# Side-chain replacements in a minibinder for a flavodoxin domain

The starting design is a 65-residue minibinder with three helices, and its target is a flavodoxin domain-containing protein from the Terrabacteria group.

Target sequence: MLKVVYGSMYGHTKRYAEDFAQHFNTEAVSYKECGRLNADDYLVYFGALFAGGVHGLESIKGTPKHVTLVTVGLSDPTNPENVANIRKSIELSESKRDFDIADVFHLRGGIDYKNLQLKHKLMMKMLYTKAKRTPEAEQSDETKTMLKTYGGVVDFVDPQTLAPIVDHVKRTYRS

Starting binder: SSFAELIAFLFHNDNPDPQIKFVEEELAEVNDDEVEERKILRQLLRVLKKEKKERERRRDRDDDQ

A model of the two together, with the target as the first chain:
């Protein structure tokens, strides 16, 4: 069965997952509500890139026959260094999953600070105050970006970027 | 970088144990004049400890299966 599941921080990932699911006449569900997957399932997981990790992916249980991962982040996925950093993060969590990931796609989402859970708001605020204490000459590009975007709203969601993923899943789900 | 690794560590998974340890260590290092930082860390510590307690309750129910 085709299962469309999402882990969303700001709502952007949920928007992509819901739009994707409409192409297959199904519903997107949160990772918190999807339950254990079985060997007959084809999983399409939409995961927010937050703090260098894929939100909710480690909570997915079961052994679906195929997993297509779609990451949704602030960084521009046309930049190969950004893609390499994302893929490194996915590799670091490999031992925490019961399944292999067959395909990975990268989409651009955004930031909406008001949609963070209290825990994540406090973590972001703590990180922001820590980053501000770092001398500017010692700040990484990631630190500078976080300082620039903290508390703001950015929306790069583009439903047209789903098209290659829809085509891919149509080919691989029916195979 | 060290900052990117810290972000990944804090947000990458839902295990509160290493997060609590990190916040307790940060609280021990906070200077007297860093009042806002101390307040944020104390709030975060309370939230993480509550989540740990709730996670332990869920694990106990799951182990009964």
């Amino acid at each position: 069965m085709l299962k469309v599941v999402y882990g969303s921080m700001y709502g952007h990932t949920k928007r992509y997952a819901e739009d994707f699911a409409q192409h297959f006449n199904t519903e997107a569900v949160s990772y918190k509500e999807c339950g254990r997957l079985n060997a007959d399932d084809y999983l399409v997981y939409f995961g927010a890139l937050f703090a260098g990790g894929v939100h909710g992916l480690e909570s997915i249980k079961g052994t679906p026959k195929h997993v297509t991962l779609v990451t949704v982040g602030l960084s521009d996925p046309t930049n190969p260094e950004n893609v390499a950093n994302i893929r490194k993060s996915i590799e670091l969590s490999e031992s925490k999953r019961d399944f292999d990931i067959a395909d990975v796609f990268h989409l651009r989402g955004g930031i909406d600070y008001k949609n963070l859970q209290l825990k994540h708001k406090l973590m972001m605020k703590m990180l922001y105050t820590k980053a501000k204490r770092t001398p500017e000459a010692e700040q990484s590009d990631e630190t500078k970006t976080m300082l620039k975007t903290y508390g703001g709203v950015v929306d790069f969601v583009d439903p047209q970027t789903l098209a290659p993923i829809v085509d891919h899943v149509k080919r691989t789900y029916r195979s | 970088s060290s900052f990117a690794e810290l972000i990944a560590f804090l947000f990458h998974n839902d295990n509160p144990d290493p997060q609590i340890k990190f916040v307790e260590e940060e609280l021990a290092e906070v200077n007297d004049d860093e009042v806002e930082e101390r307040k944020i860390l104390r709030q975060l510590l309370r939230v993480l400890k509550k989540e740990k307690k709730e996670r332990e309750r869920r694990r106990d129910r799951d182990d009964d299966q």

The structures and every effect on binding described here come from computer prediction, with nothing measured in a laboratory.

The binder lies mainly along a target helix spanning L118 to R133. From the binder's first helix, F3, I7 and F11 meet target L127, and F11 also reaches F50, A51, H120, M123 and M124. Binder A8 and H12 touch the target loop at A51 and G53. From the second and third helices, F22, I40, L41, Q43, L44 and V47 cover a stretch including target L118, L122 and M126. Binder E26, E34, E36 and E51 form salt bridges with target K130, R133, K125 and K119, respectively.

Each mutant is compared with the parent, meaning the best design so far. Replacements are always in the binder.

## 1. E26Q

Problem: Does E26Q leave binding intact?

Solution: Yes, predicted binding is essentially untouched. The second helix loses its salt bridge to target K130, and the uncharged glutamine finds no lasting partner. With small shifts in the first helix's contacts as well, the bridge appears dispensable. The parent stays.

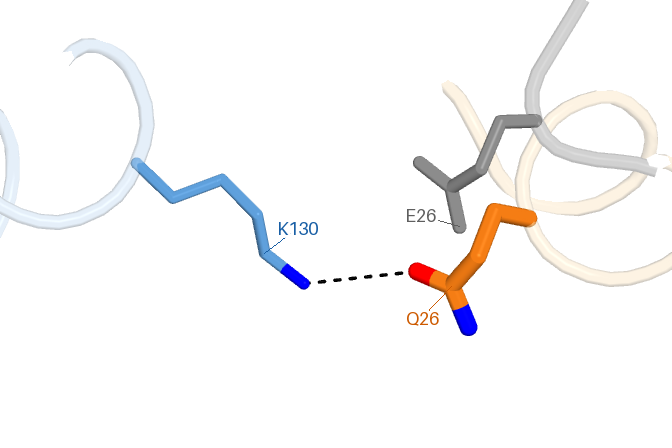
E26Q beside target K130, with the old side chain gray, the new one orange and target residues blue, as in all the close-ups. Each close-up shows one of several predicted models, with close polar atoms joined by dashes; the text follows the consensus of the predictions, so the two can differ.

## 2. Q43W

Problem: Could you tell me whether Q43W tends to improve or spoil binding?

Solution: It is predicted to spoil it badly. Q43, in the third helix, rests against target L122, whereas the mutant cannot be placed on the target with any confidence. The large indole ring may not fit, though no reliable structure shows this. The replacement is dropped.

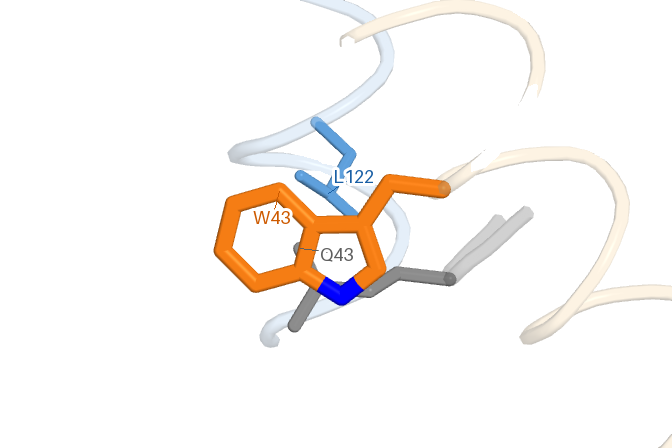
Q43W with target L122.

## 3. I7A and F22A

Problem: Is I7A with F22A a neutral change as far as binding goes?

Solution: No, it is predicted to be beneficial. In the first helix, A7 keeps the isoleucine's contact with target L127 but gives up A51. In the second, A22 no longer reaches target M126. Binder L6, L10 and F11 gain contacts with target M126, M123 and M9, respectively, while the A8 backbone hydrogen bond, F11's contact with L127 and the E26 salt bridge disappear.

Removing bulk may let the first helix settle differently, but neither replacement can be credited alone. This mutant becomes the parent.

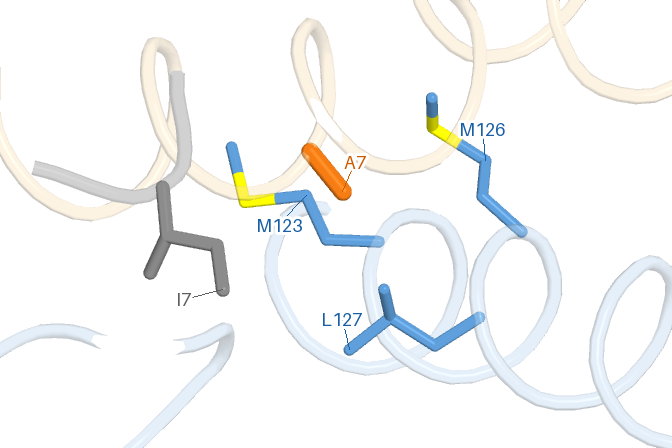
I7A with target M123, M126 and L127, the old binder laid onto the new pose.

## 4. E34K

Problem: What verdict would you give E34K for binding the target?

Solution: Neutral; computed binding is flat. In this parent, the loop residue E34 only grazes target R133. Lysine brings a positive charge near that arginine, but a flexible side chain on a loop can probably tolerate it. The parent is kept.

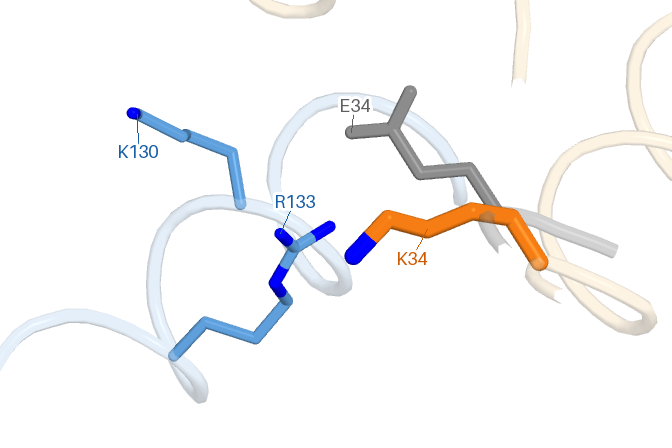
E34K with target K130 and R133.

## 5. Q43W

Problem: Does Q43W leave binding intact in the parent carrying I7A and F22A?

Solution: No, it severely impairs predicted binding. Glutamine again lies against target L122, and with tryptophan there is again no trustworthy bound arrangement. Seeing this in both backgrounds suggests that the position has little room for a bulky ring. The parent stays.

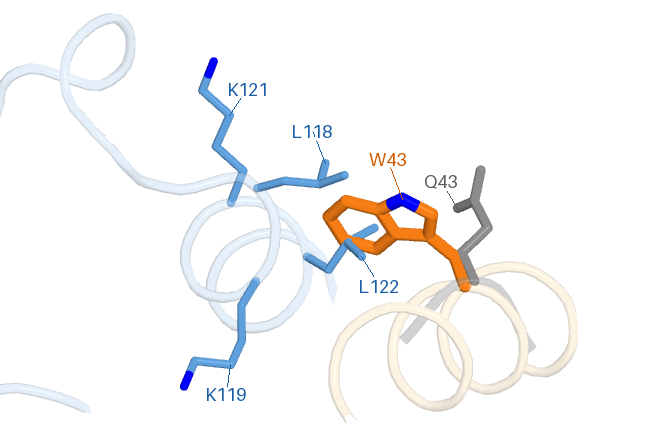
Q43W laid onto the parent's pose, with target L118, K119, K121 and L122.

## 6. H12Q

Problem: Would you say H12Q tends to improve or spoil binding?

Solution: It seems to do neither in the prediction. H12, in the first helix, hydrogen-bonds to the backbone of target F50 and sits against G53 and V54. Glutamine merely brushes G53, V54, H55 and E58, while binder E36 gains a contact with target T129. The histidine's hydrogen bond thus looks nonessential. The parent keeps H12.

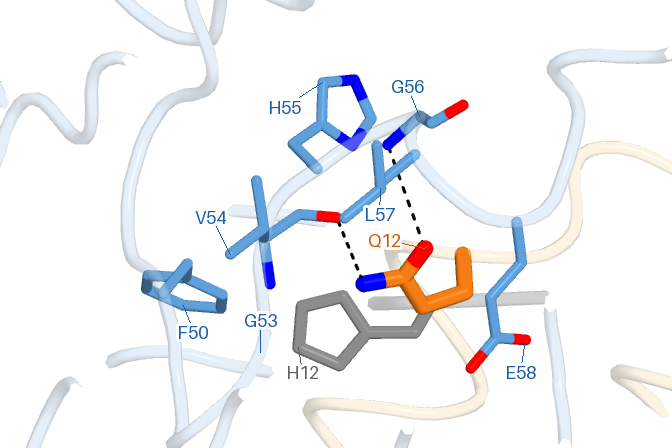
H12Q with target F50 and the stretch from G53 to E58.

## 7. A8G

Problem: Is A8G a neutral change for binding?

Solution: Yes, it is predicted to be neutral. Losing the methyl group leaves this first-helix position only just touching target A51. That small contact seems to contribute little, and glycine is not carried forward.

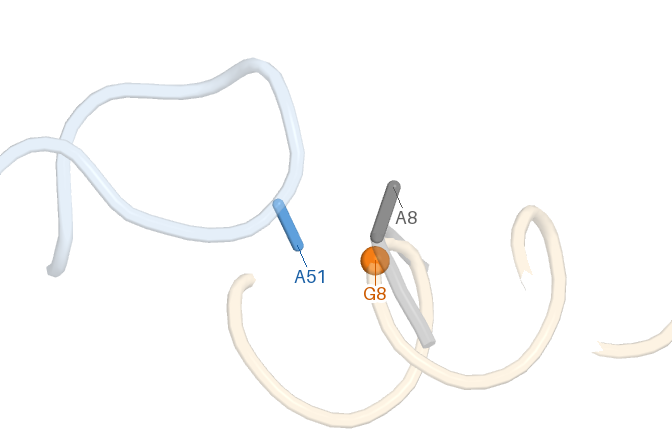
A8G with target A51.

## 8. A8T

Problem: What is the verdict on A8T?

Solution: Neutral; modelled binding holds level. Threonine retains the contact with target A51 and adds a hydrogen bond to its backbone, while binder E37 loses touch with target T129. A new hydrogen bond need not bring a net gain, since polar groups give up water to form it. The parent stays.

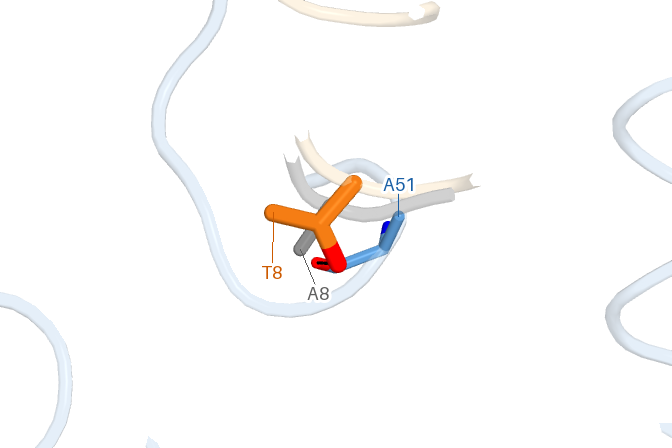
A8T with target A51.

## 9. E51R

Problem: Does E51R leave binding intact?

Solution: No, it sharply impairs predicted binding. E51, in the third helix, lies against target K119 and forms a salt bridge with it. Arginine puts a positive charge beside that lysine, so attraction probably turns into repulsion. Unlike the reversal at position 34, this one breaks an established pair. The parent keeps E51.

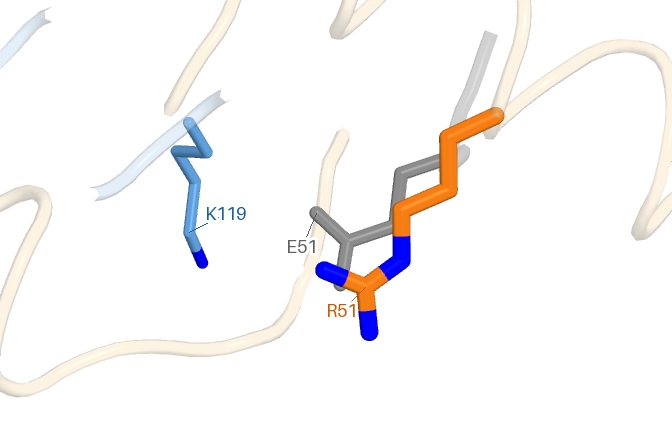
E51R with target K119.

## 10. F11W and V47T

Problem: Could you tell me whether F11W with V47T tends to improve or spoil binding?

Solution: The pair is predicted to do neither. W11 preserves the phenylalanine's packing against target M9, F50, H120 and M123, but loses a backbone hydrogen bond to H55. In the third helix, the more polar T47 still meets target K119 but leaves L118. The site around position 11 apparently accepts a larger aromatic ring, although the two effects could offset each other. Neither replacement is kept.

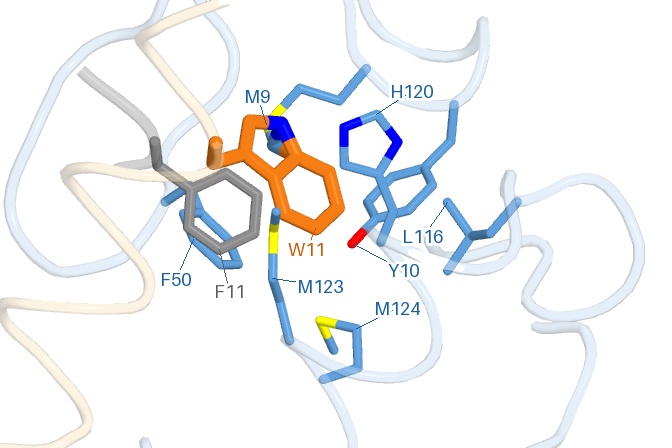
F11W among target residues including M9, F50, H120, M123 and M124.

## 11. E36S and L48A

Problem: Is E36S with L48A a neutral change?

Solution: No, it is predicted to be detrimental. Both positions are in the third helix. S36 loses the salt bridge to target K125 and only skims T129, while A48 gives up the leucine's faint contact with target K119. The lost bridge is a plausible cause, but the leucine may also support the binder's fold, and the two are not tested apart. The parent stays.

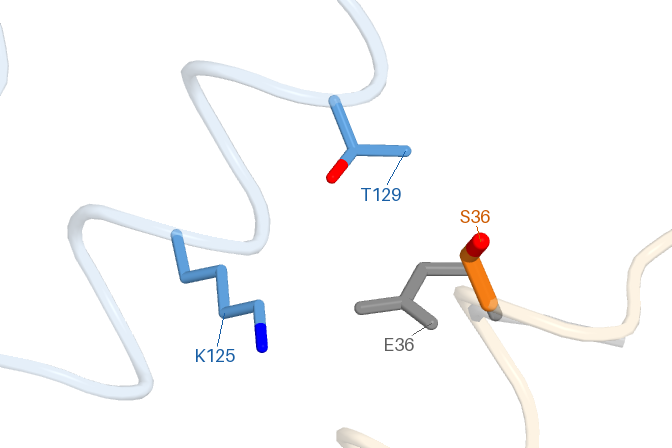
E36S with target K125 and T129.

## 12. A8R and L10I

Problem: What verdict would you give A8R with L10I?

Solution: Favourable; predicted binding goes up. Where alanine touched target A51, the long R8 reaches E58 to form a salt bridge, despite coming near the positive K96. I10 keeps the leucine's contact with target M123, leaves M126 and adds a backbone hydrogen bond to H120. Binder F3 and L6 also move onto M123 and F3 gains L127, as L6 leaves M126 and A7 leaves L127.

The gain may come from the charge pair, the repacked first helix or both. Both replacements enter the parent.

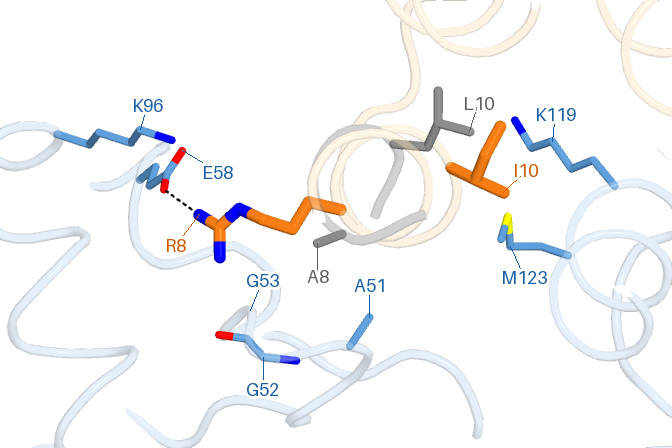
A8R and L10I with target residues including A51, E58, K96, K119 and M123.

## 13. A4M

Problem: Does A4M leave binding intact?

Solution: Yes, and it is predicted to improve it. A4 has no stable contact, but the longer, nonpolar methionine reaches target A51. Binder R8 now hydrogen-bonds to the A51 backbone and is clear of K96, while binder A7 and I10 gain target M123 and K119. A salt bridge from E26 to target K130, which comes and goes between models, is lost. Methionine probably helps seat the first helix against the loop. This mutant becomes the parent.

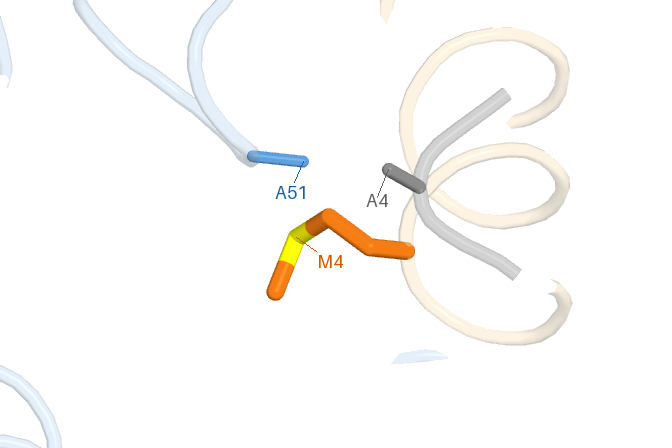
A4M with target A51.

## 14. N31S and Q43E

Problem: Would you say N31S with Q43E tends to improve or spoil binding?

Solution: It seems to do neither, as modelled. Loop position 31 makes no lasting target contact with either side chain. E43 rests on target L122 just as the similarly sized glutamine does. Set beside Q43W, this suggests that size matters more than charge here. The parent is unchanged.

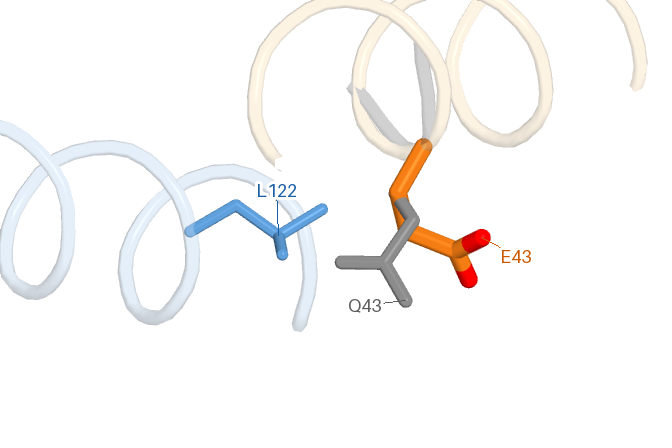
Q43E with target L122.

## 15. S2M

Problem: Is S2M a neutral change as far as binding goes?

Solution: No, computed binding is worse. Neither side chain holds a target contact, yet binder R8 loses its hydrogen bond to target A51 and I10 leaves target K119. Serine often stabilizes the start of a helix, so replacing it might shift this one, but direct contacts do not explain the result. The parent keeps S2.

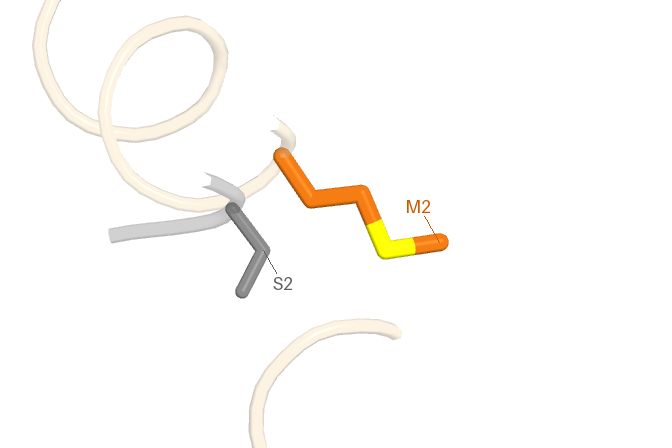
S2M, with no target residue close enough to be drawn.

## 16. D62G

Problem: What is the verdict on D62G?

Solution: Neutral; expected binding is flat. Position 62 lies near the far end of the third helix and engages the target with neither residue, which probably explains the indifference. The parent stays.

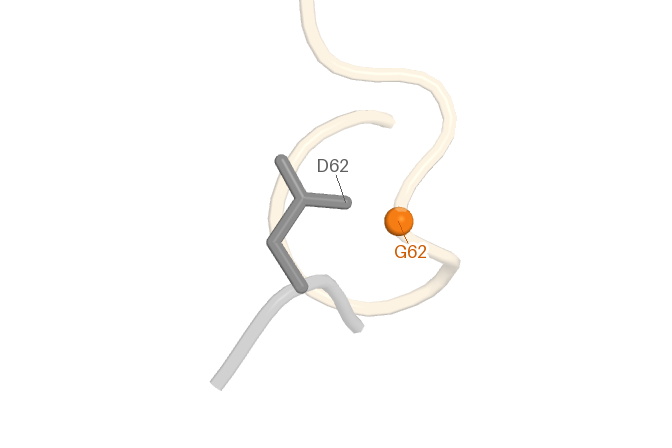
D62G, with no target residue near enough to be shown.

## What this target wants from a binder

The best design is mutant 13, which carries A4M, I7A, A8R, L10I and F22A. Its predicted binding is far better than that of the starting design, and its interface is modelled with confidence.

Final binder: SSFMELARFIFHNDNPDPQIKAVEEELAEVNDDEVEERKILRQLLRVLKKEKKERERRRDRDDDQ

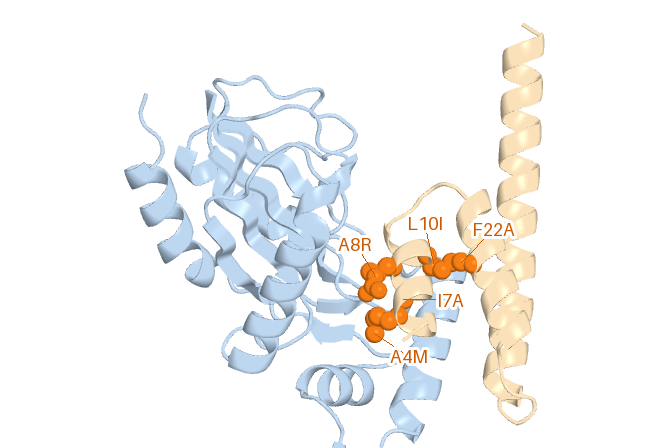
The whole final complex, with the target pale blue, the binder pale orange and the side chains that differ from the start as orange spheres.

The predictions favor nonpolar cover for the target helix. Binder L6, A7 and I10 gather on target M123, and an aromatic residue at 11 sits among target M9, F50, H120, M123 and M124. Binder F3, I40, L41, L44 and V47 cover target L118, L122 and M126, although most of these positions are not tested. Small side chains at 7 and 22 are favored as a pair.

At target A51, the models favor methionine at binder position 4. Arginine at 8 is favored together with isoleucine at 10, and in the final model it hydrogen-bonds to the A51 backbone, with no steady bridge to E58.

The target's positive charges suit acidic partners, most clearly binder E51 at K119 and possibly E36 at K125. The charges at binder positions 26 and 34 appear to matter less, and position 43 accepts glutamine or glutamate. The predictions argue against arginine at 51, tryptophan at 43, methionine at 2, and shortening positions 36 and 48 together.